# Side-chain swaps in a nanobody against an NlpC/P60 domain-containing protein

Target, an NlpC/P60 domain-containing protein from Verrucomicrobiota: MNAPVSVQRAIWAANQLRTKPYRFGGGHKTFHDNAYDCSGTVSYALAGAGLVSVPLSSKEFRAFGSRGPGKWITVYARNGHTFAIIAGLRLDTTSPHNPSRRWAPRWQPTERTPRGFEARHPFGL

Starting nanobody, numbered sequentially along the chain: QVQLQESGGGLVQPGGSLRLSCAASGSTSSILMTGWYRQPPGKQREWVATILTTGYTFYADSVKGRFAISRDNAKNTVYLQMNDLKPEDTAVYYCNAETSEEDSWGQGTQVTVSS

Modelled complex:
Amino acid sequence: MNAPVSVQRAIWAANQLRTKPYRFGGGHKTFHDNAYDCSGTVSYALAGAGLVSVPLSSKEFRAFGSRGPGKWITVYARNGHTFAIIAGLRLDTTSPHNPSRRWAPRWQPTERTPRGFEARHPFGL
Amino acid sequence: QVQLQESGGGLVQPGGSLRLSCAASGSTSSILMTGWYRQPPGKQREWVATILTTGYTFYADSVKGRFAISRDNAKNTVYLQMNDLKPEDTAVYYCNAETSEEDSWGQGTQVTVSS
């Protein structure tokens, strides 16, 4: 099953963040930062694919692109939190048990209920 | 941790085929994606193909239609089937496995396509 190259670019961007810590407001002044929050993380991944030109907040992601789940990329957003499903993998900032990596951006092995989130997707994805 | 071992490289004539293998050992259940990369002589390493644990595959434009990436979960092995090989495919081929915390690289396998 062949996916668009833009989806691979989003994955590569997300992979760059696995060593970055969480910081509220991180990734919002510019895409390149030392730390990222939930929507900064999703913004960085989407920017790598050319799907956003500026970082978006969780509130702004509630109106991003088209309504509903996408074929390749879905952004789930509510006021206060954003995560993404990219080619079936979850990109989120949920804390691991390790305190030094609390809420750090990473691919998560477990599913997360979309209850309470708006589902949005980039046009055509 | 994950350890990777490539195999299947060699010398082949233009138009020929090779199948590369990337065997994984260690914490293989933690792998989210595996990719093939290549470094041509005197050039920077470039991406070739990726397969996700979800089964999705991605290809660089230069190899699309000629190369196919696949996974055998029982053997913890990812393959790169390379068809219609060209001299510009000559490179050291590396595999890379990504987990949520780190990545791992193999040692590489040489592919030479004689002109």
């Amino acid at each position: 099953m062949n996916a668009p190259v833009s989806v691979q670019r989003a994955i590569w961007a997300a992979n760059q963040l696995r060593t970055k810590p969480y910081r509220f407001g991180g990734g919002h002044k510019t895409f390149h930062d030392n730390a990222y929050d939930c929507s900064g993380t999703v913004s960085y991944a989407l920017a790598g694919a050319g799907l956003v030109s500026v970082p978006l907040s969780s509130k702004e992601f509630r109106a991003f692109g088209s309504r509903g789940p996408g074929k390749w990329i879905t952004v789930y957003a509510r006021n206060g939190h954003t995560f993404a499903i990219i080619a079936g993998l979850r990109l989120d900032t949920t804390s691991p048990h390790n305190p030094s990596r609390r809420w750090a951006p990473r691919w998560q092995p477990t599913e997360r209920t979309p209850r309470g989130f708006e589902a949005r997707h980039p046009f055509g994805l | 941790q994950v350890q990777l071992q490539e195999s299947g490289g060699g010398l082949v004539q233009p138009g020929g085929s090779l199948r590369l293998s990337c065997a994984a050992s260690g914490s293989t259940s933690s792998i989210l994606m595996t990719g093939w990369y290549r470094q041509p002589p005197g050039k920077q390493r470039e991406w070739v193909a990726t397969i996700l644990t979800t089964g999705y595959t991605f290809y660089a434009d230069s190899v699309k239609g000629r190369f196919a990436i696949s996974r055998d979960n029982a053997k913890n092995t990812v393959y790169l089937q390379m068809n219609d090989l060209k001299p510009e495919d000559t490179a050291v081929y590396y595999c890379n496995a990504e987990t949520s915390e780190e990545d791992s690289w193999g040692q590489g396998t040489q592919v030479t396509v004689s002109s």

All structures and binding outcomes here are computational predictions, and none has been measured.

## 1. L52D and E98P

The first mutant combines L52D in CDR2 with E98P in CDR3 and is strongly disfavored by the calculation. In the starting nanobody, the baseline, L52 rests against target I11 and L89, while E98 forms a salt bridge with target R18. The mutant has no reliable pose. Placing a charge on a hydrophobic patch and removing the salt bridge could each contribute.

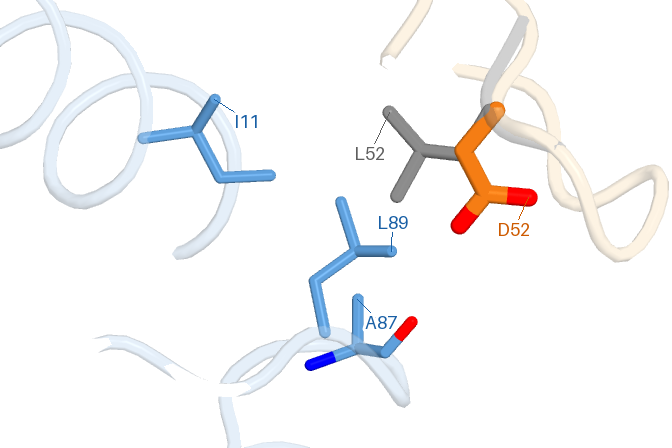
L52D overlaid on the baseline pose near target I11, A87 and L89, with the old side chain gray, the new one orange and target residues blue. Throughout, dashed lines are the polar contacts of just the one model drawn; a bond that most other predictions lack is treated as absent in the text.

## 2. Y56F and D103T

Y56F in CDR2 and D103T in CDR3 leave predicted binding essentially unchanged, and the baseline stays. Binder F56 touches target M1, W72 and A87 just as tyrosine did, so the hydroxyl seems dispensable. T103 replaces the salt bridge to target R18 with a hydrogen bond, and the backbone of binder T99 also bonds to that arginine, perhaps compensating.

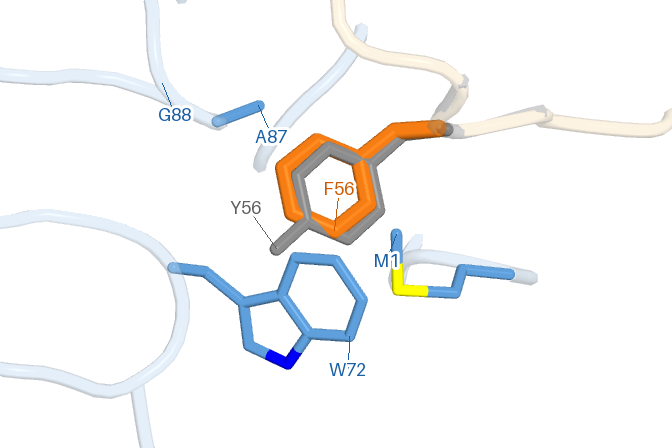
Y56F beside target M1, W72, A87 and G88.

## 3. Y56F and T57Y

Paired with its CDR2 neighbor T57Y, Y56F gives a mutant predicted to bind more tightly, and this becomes the baseline. Binder Y57 keeps the backbone hydrogen bonds to target M1 and A3, and trades threonine's other hydrogen bonds for packing against target M1 and N2. Binder G55 gains a backbone bond to target M1. Since F56 keeps the old contacts, the new ring along the target's N-terminus is the likelier cause.

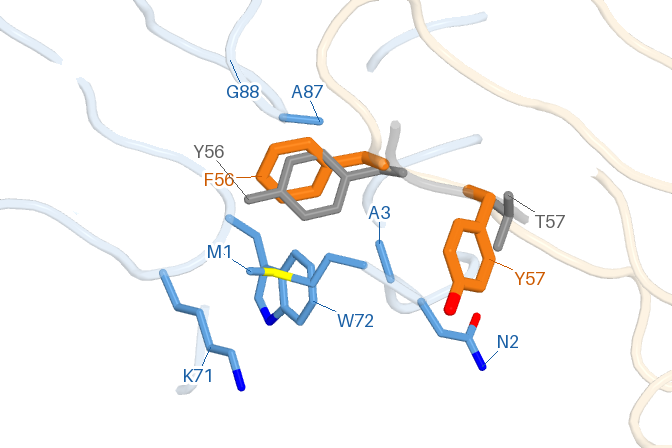
Y56F and T57Y near target M1, N2, A3, W72 and A87.

## 4. F56Y and S100P

The calculation disfavors the reversion F56Y combined with S100P in CDR3. Binder Y56 retains the same partners. Where serine touched target W107, P100 makes a backbone hydrogen bond to target R106. Elsewhere, binder T50 loses target Q8 and binder L52 loses target I11. New bonds from CDR3 apparently fail to offset a looser hold on this helix.

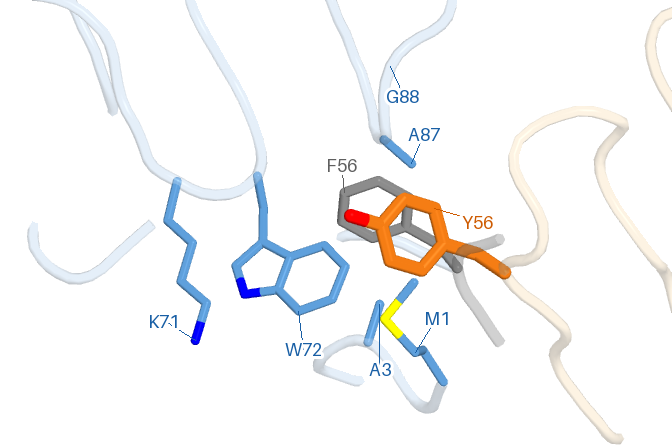
F56Y near target M1, A3, W72 and A87.

## 5. L52D and Y59G

With L52D and Y59G, both in CDR2, the nanobody is predicted to bind much more weakly and has no dependable pose. Binder Y59 only grazed the target, whereas L52 lay against target I11, A87 and L89. A second poor result with aspartate suggests that this patch resists charge, although glycine could also destabilize the nanobody.

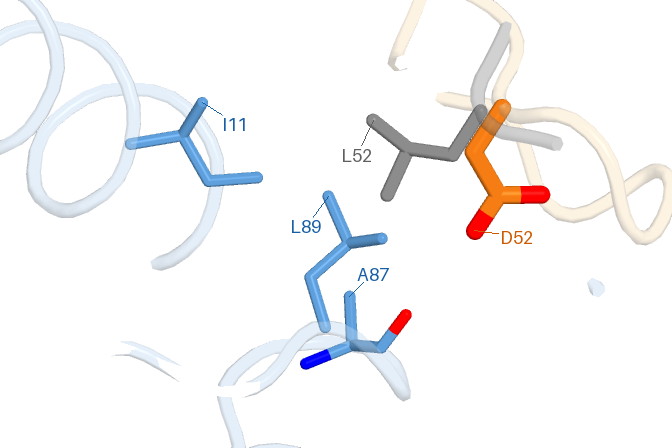
L52D overlaid on the baseline pose beside target I11, A87 and L89.

## 6. E98Y and S100P

The CDR3 swaps E98Y and S100P are strongly favored by the calculation, and both enter the baseline. Binder Y98 gives up the salt bridge to target R18 but lies against target R18, R106 and W107 and hydrogen-bonds to the W107 backbone. An aromatic ring suits the flat faces of arginine and tryptophan. Binder P100 bonds through its backbone to target R106 and touches target Q108.

The pose shifts, bringing binder L32 onto target L89 and Q108 at the cost of some contacts with target Q8 and I11. Because S100P also appeared in the disfavored mutant 4, tyrosine is the more probable driver, though the two may cooperate.

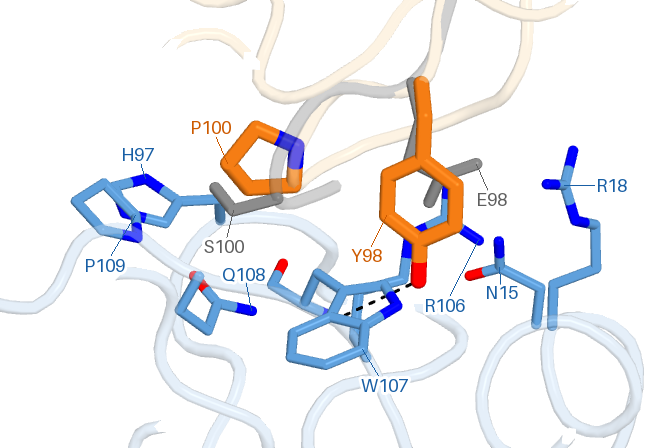
E98Y and S100P near target R18, R106, W107 and Q108, with the old binder overlaid on the new pose.

## 7. Y57R and P100F

Predicted binding is far weaker after Y57R in CDR2 and P100F in CDR3. Binder R57 scarcely reaches target M1 and N2, losing tyrosine's packing and its hydrogen bond to the M1 backbone. Binder F100 keeps proline's contacts and adds target P109. The visible loss is thus at position 57, but removing proline may also loosen CDR3.

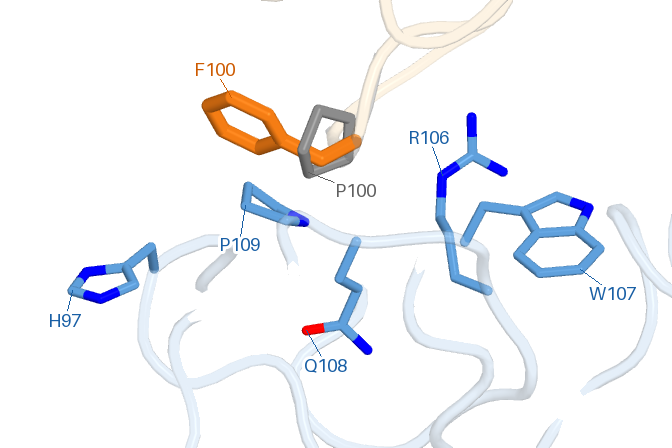
P100F beside target R106, W107, Q108 and P109.

## 8. L32F and L52P

L32F in CDR1 with L52P in CDR2 is heavily disfavored by the calculation. In the baseline, binder L32 nestles among target L89, W107, Q108 and P109, and L52 covers target I11 and L89. No credible pose emerges for the mutant. Phenylalanine may crowd the first site, or proline may distort CDR2.

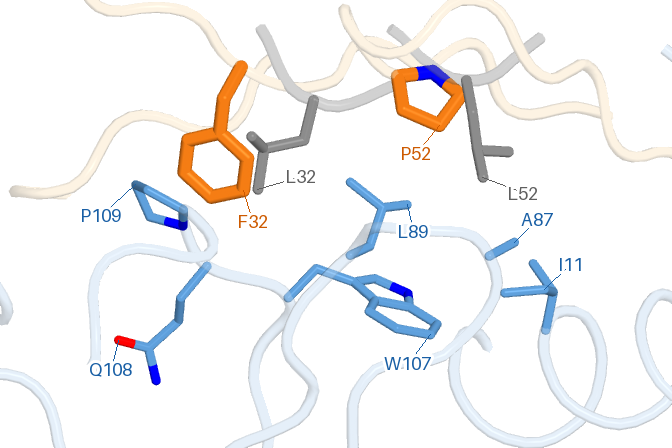
L32F and L52P near target I11, L89, W107, Q108 and P109.

## 9. T53N and Y98F

The mutant carrying T53N in CDR2 and Y98F in CDR3 is predicted to bind much more weakly. Binder position 53 only brushes target L89 with either residue. F98 still touches target R18 and W107 and gains N15, but loses R106 and the hydrogen bond to the W107 backbone. This points to the tyrosine hydroxyl as an anchor, although T53N is not tested separately.

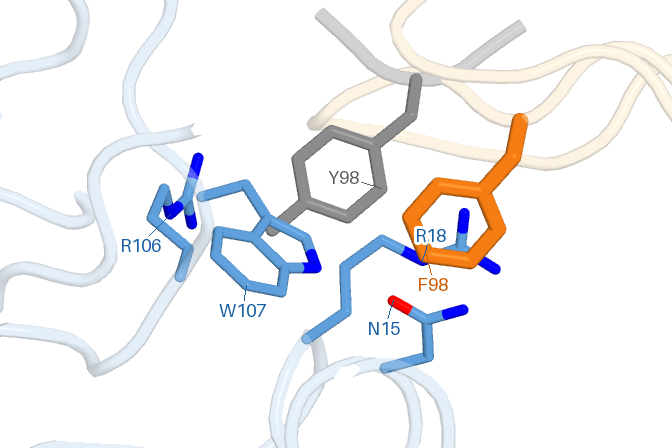
Y98F among target N15, R18, R106 and W107.

## 10. L32I and P100R

L32I in CDR1 and P100R in CDR3 are together disfavored by the calculation. Binder I32 holds target L89 and W107 but no longer reaches Q108 or P109. R100 loses the backbone bond to target R106 and bonds to the target W107 backbone, while binder Y98 loses its own bond there. Displacing the tyrosine's interaction may be part of the cost.

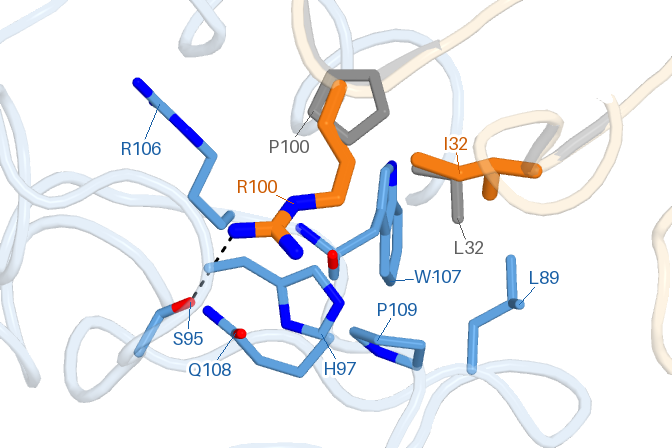
L32I and P100R near target L89, R106, W107 and P109, with the old binder overlaid on the new pose.

## 11. F56I and D103F

Swapping in F56I in CDR2 and D103F in CDR3 makes little difference to predicted binding, so neither is kept. Binder I56 covers target M1, W72 and A87 and adds A3, suggesting that a ring is optional. Binder F103 still lies against target R18 but forfeits the salt bridges to R18 and R106. Either these matter little or gains elsewhere balance them.

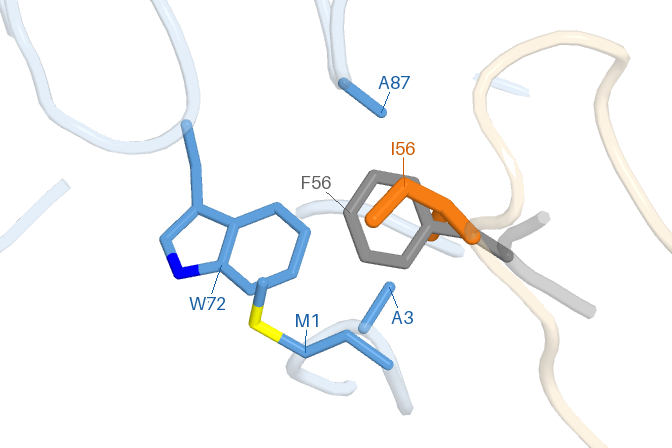
F56I beside target M1, A3, W72 and A87.

## 12. L32I and Y98V

The calculation strongly disfavors L32I in CDR1 together with Y98V in CDR3. Binder I32 keeps leucine's partners except target Q108, but V98 reaches only target R18. Binder T99 and E102 also lose their backbone bonds to target R106. Valine seems too short to hold the loop against this strand.

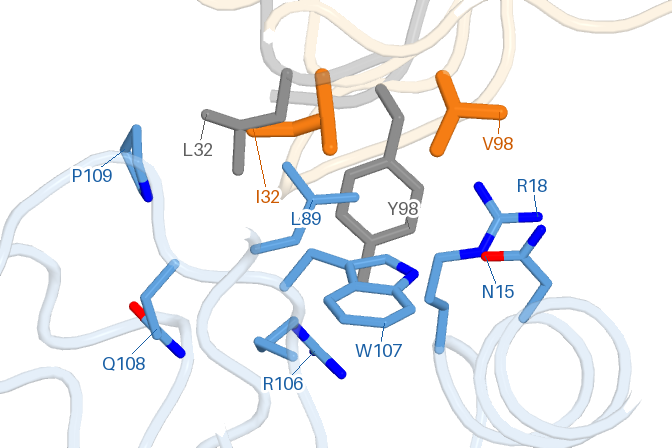
L32I and Y98V near target R18, L89, R106, W107 and Q108.

## 13. L52F and Y98A

L52F in CDR2 plus Y98A in CDR3 yields much weaker predicted binding. Binder F52 keeps target I11 and L89 and adds A87, whereas A98 hardly touches target R18 or R106 and leaves W107 altogether. The missing tyrosine is the readier explanation, leaving the merit of F52 unresolved.

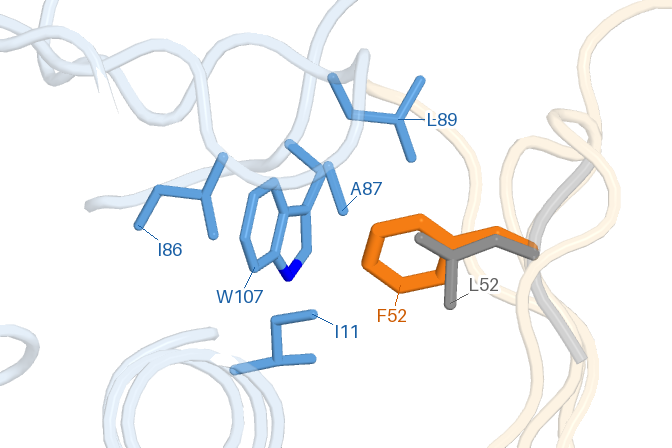
L52F beside target I11, A87, L89 and W107.

## 14. M33L and Y98L

A mutant with M33L in CDR1 and Y98L in CDR3 is predicted to bind far more weakly. Binder L33 loses methionine's contact with target W107 and merely skims target I11. L98 touches target R18 and W107 but cannot supply tyrosine's hydrogen bond. Both swaps plausibly weaken the hold on the tryptophan.

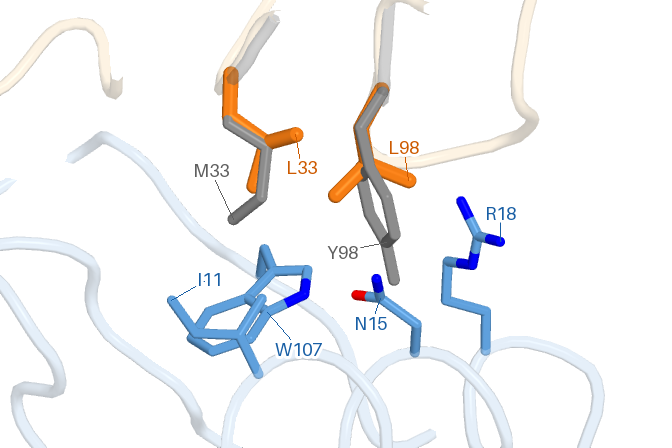
M33L and Y98L near target I11, N15, R18 and W107, with the old binder overlaid on the new pose.

## 15. F56Y and F58I

The CDR2 pair F56Y and F58I is favored by the calculation and forms the new baseline. Binder Y56 stays on target W72 and A87 while exchanging M1 for N2 and A3. I58 keeps target Q8 and I11 and adds W12, so a branched aliphatic chain may fit this helix face better than a ring. The separate contributions are unknown.

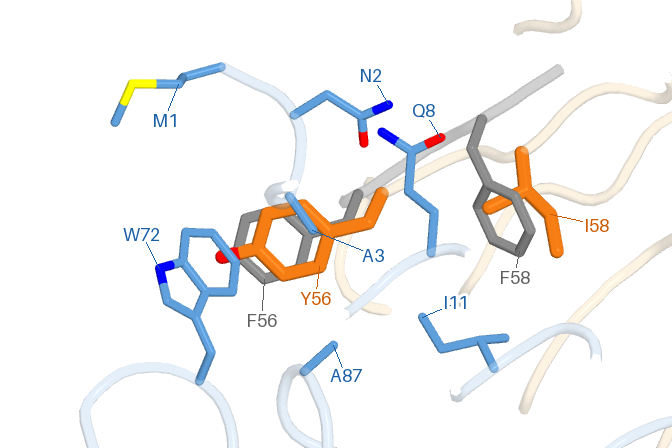
F56Y and F58I near target N2, A3, Q8, I11, W72 and A87.

## 16. L32D and N96D

Introducing L32D in CDR1 and N96D in CDR3 sharply weakens predicted binding. Binder D32 makes only marginal contact with target L89, W107, Q108 and P109, where leucine sat snugly. D96 turns a hydrogen bond with target R18 into a salt bridge, which apparently cannot repay the lost hydrophobic contact.

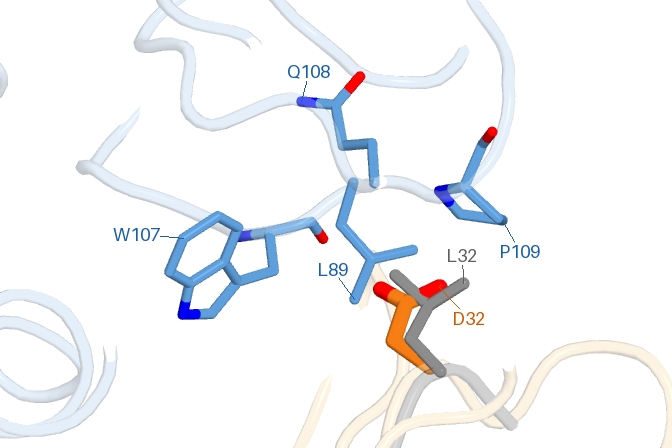
L32D beside target L89, W107, Q108 and P109.

## 17. Y56F and I58N

Y56F with I58N, both in CDR2, is strongly disfavored by the calculation. Binder F56 keeps target W72 and A87 but loses N2 and A3. N58 retains only target Q8, uncovering I11 and W12. As F56 was tolerated earlier, the polar residue at position 58 is the likelier cause.

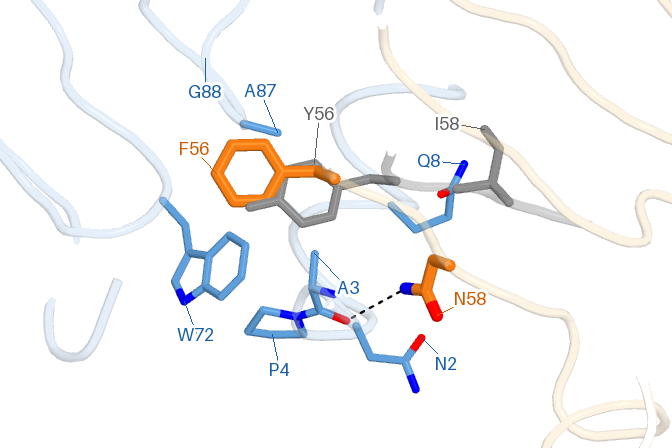
Y56F and I58N near target N2, A3, Q8, W72 and A87.

## What the predictions favor

The best design is mutant 15, which carries T57Y, F58I, E98Y and S100P. It has a confidently modelled interface and is predicted to bind much more tightly than the starting nanobody.

Final sequence: QVQLQESGGGLVQPGGSLRLSCAASGSTSSILMTGWYRQPPGKQREWVATILTTGYYIYADSVKGRFAISRDNAKNTVYLQMNDLKPEDTAVYYCNAYTPEEDSWGQGTQVTVSS

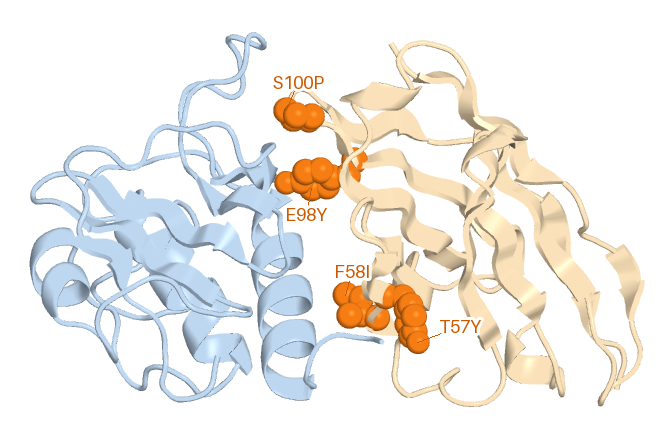
The final complex, with the target pale blue, the binder pale orange and side chains that differ from the start as orange spheres.

Every mutant carries paired swaps, so preferences at single positions are inferences. The clearest is for tyrosine at binder position 98, with its ring against target R18, R106 and W107 and its hydroxyl bonded to the W107 backbone. Proline at binder position 100 accompanies it, in a loop whose backbone bonds to target R106.

The predictions also favor hydrophobic side chains from CDR1 and CDR2: leucine at 32 against target L89 and W107, methionine at 33 against W107, leucine at 52 against I11 and L89, and isoleucine at 58 against Q8, I11 and W12. Tyrosine at binder position 57 suits the target's N-terminus. Binder position 56 tolerates tyrosine, phenylalanine or isoleucine, and position 103 appears not to need its charge.

The swaps to avoid, by these predictions, are aspartate at binder position 32 or 52, asparagine at 58 and any that removes the ring or hydroxyl of Y98. Close hydrophobic packing and hydrogen bonds to the target's backbone appear to count for more than salt bridges.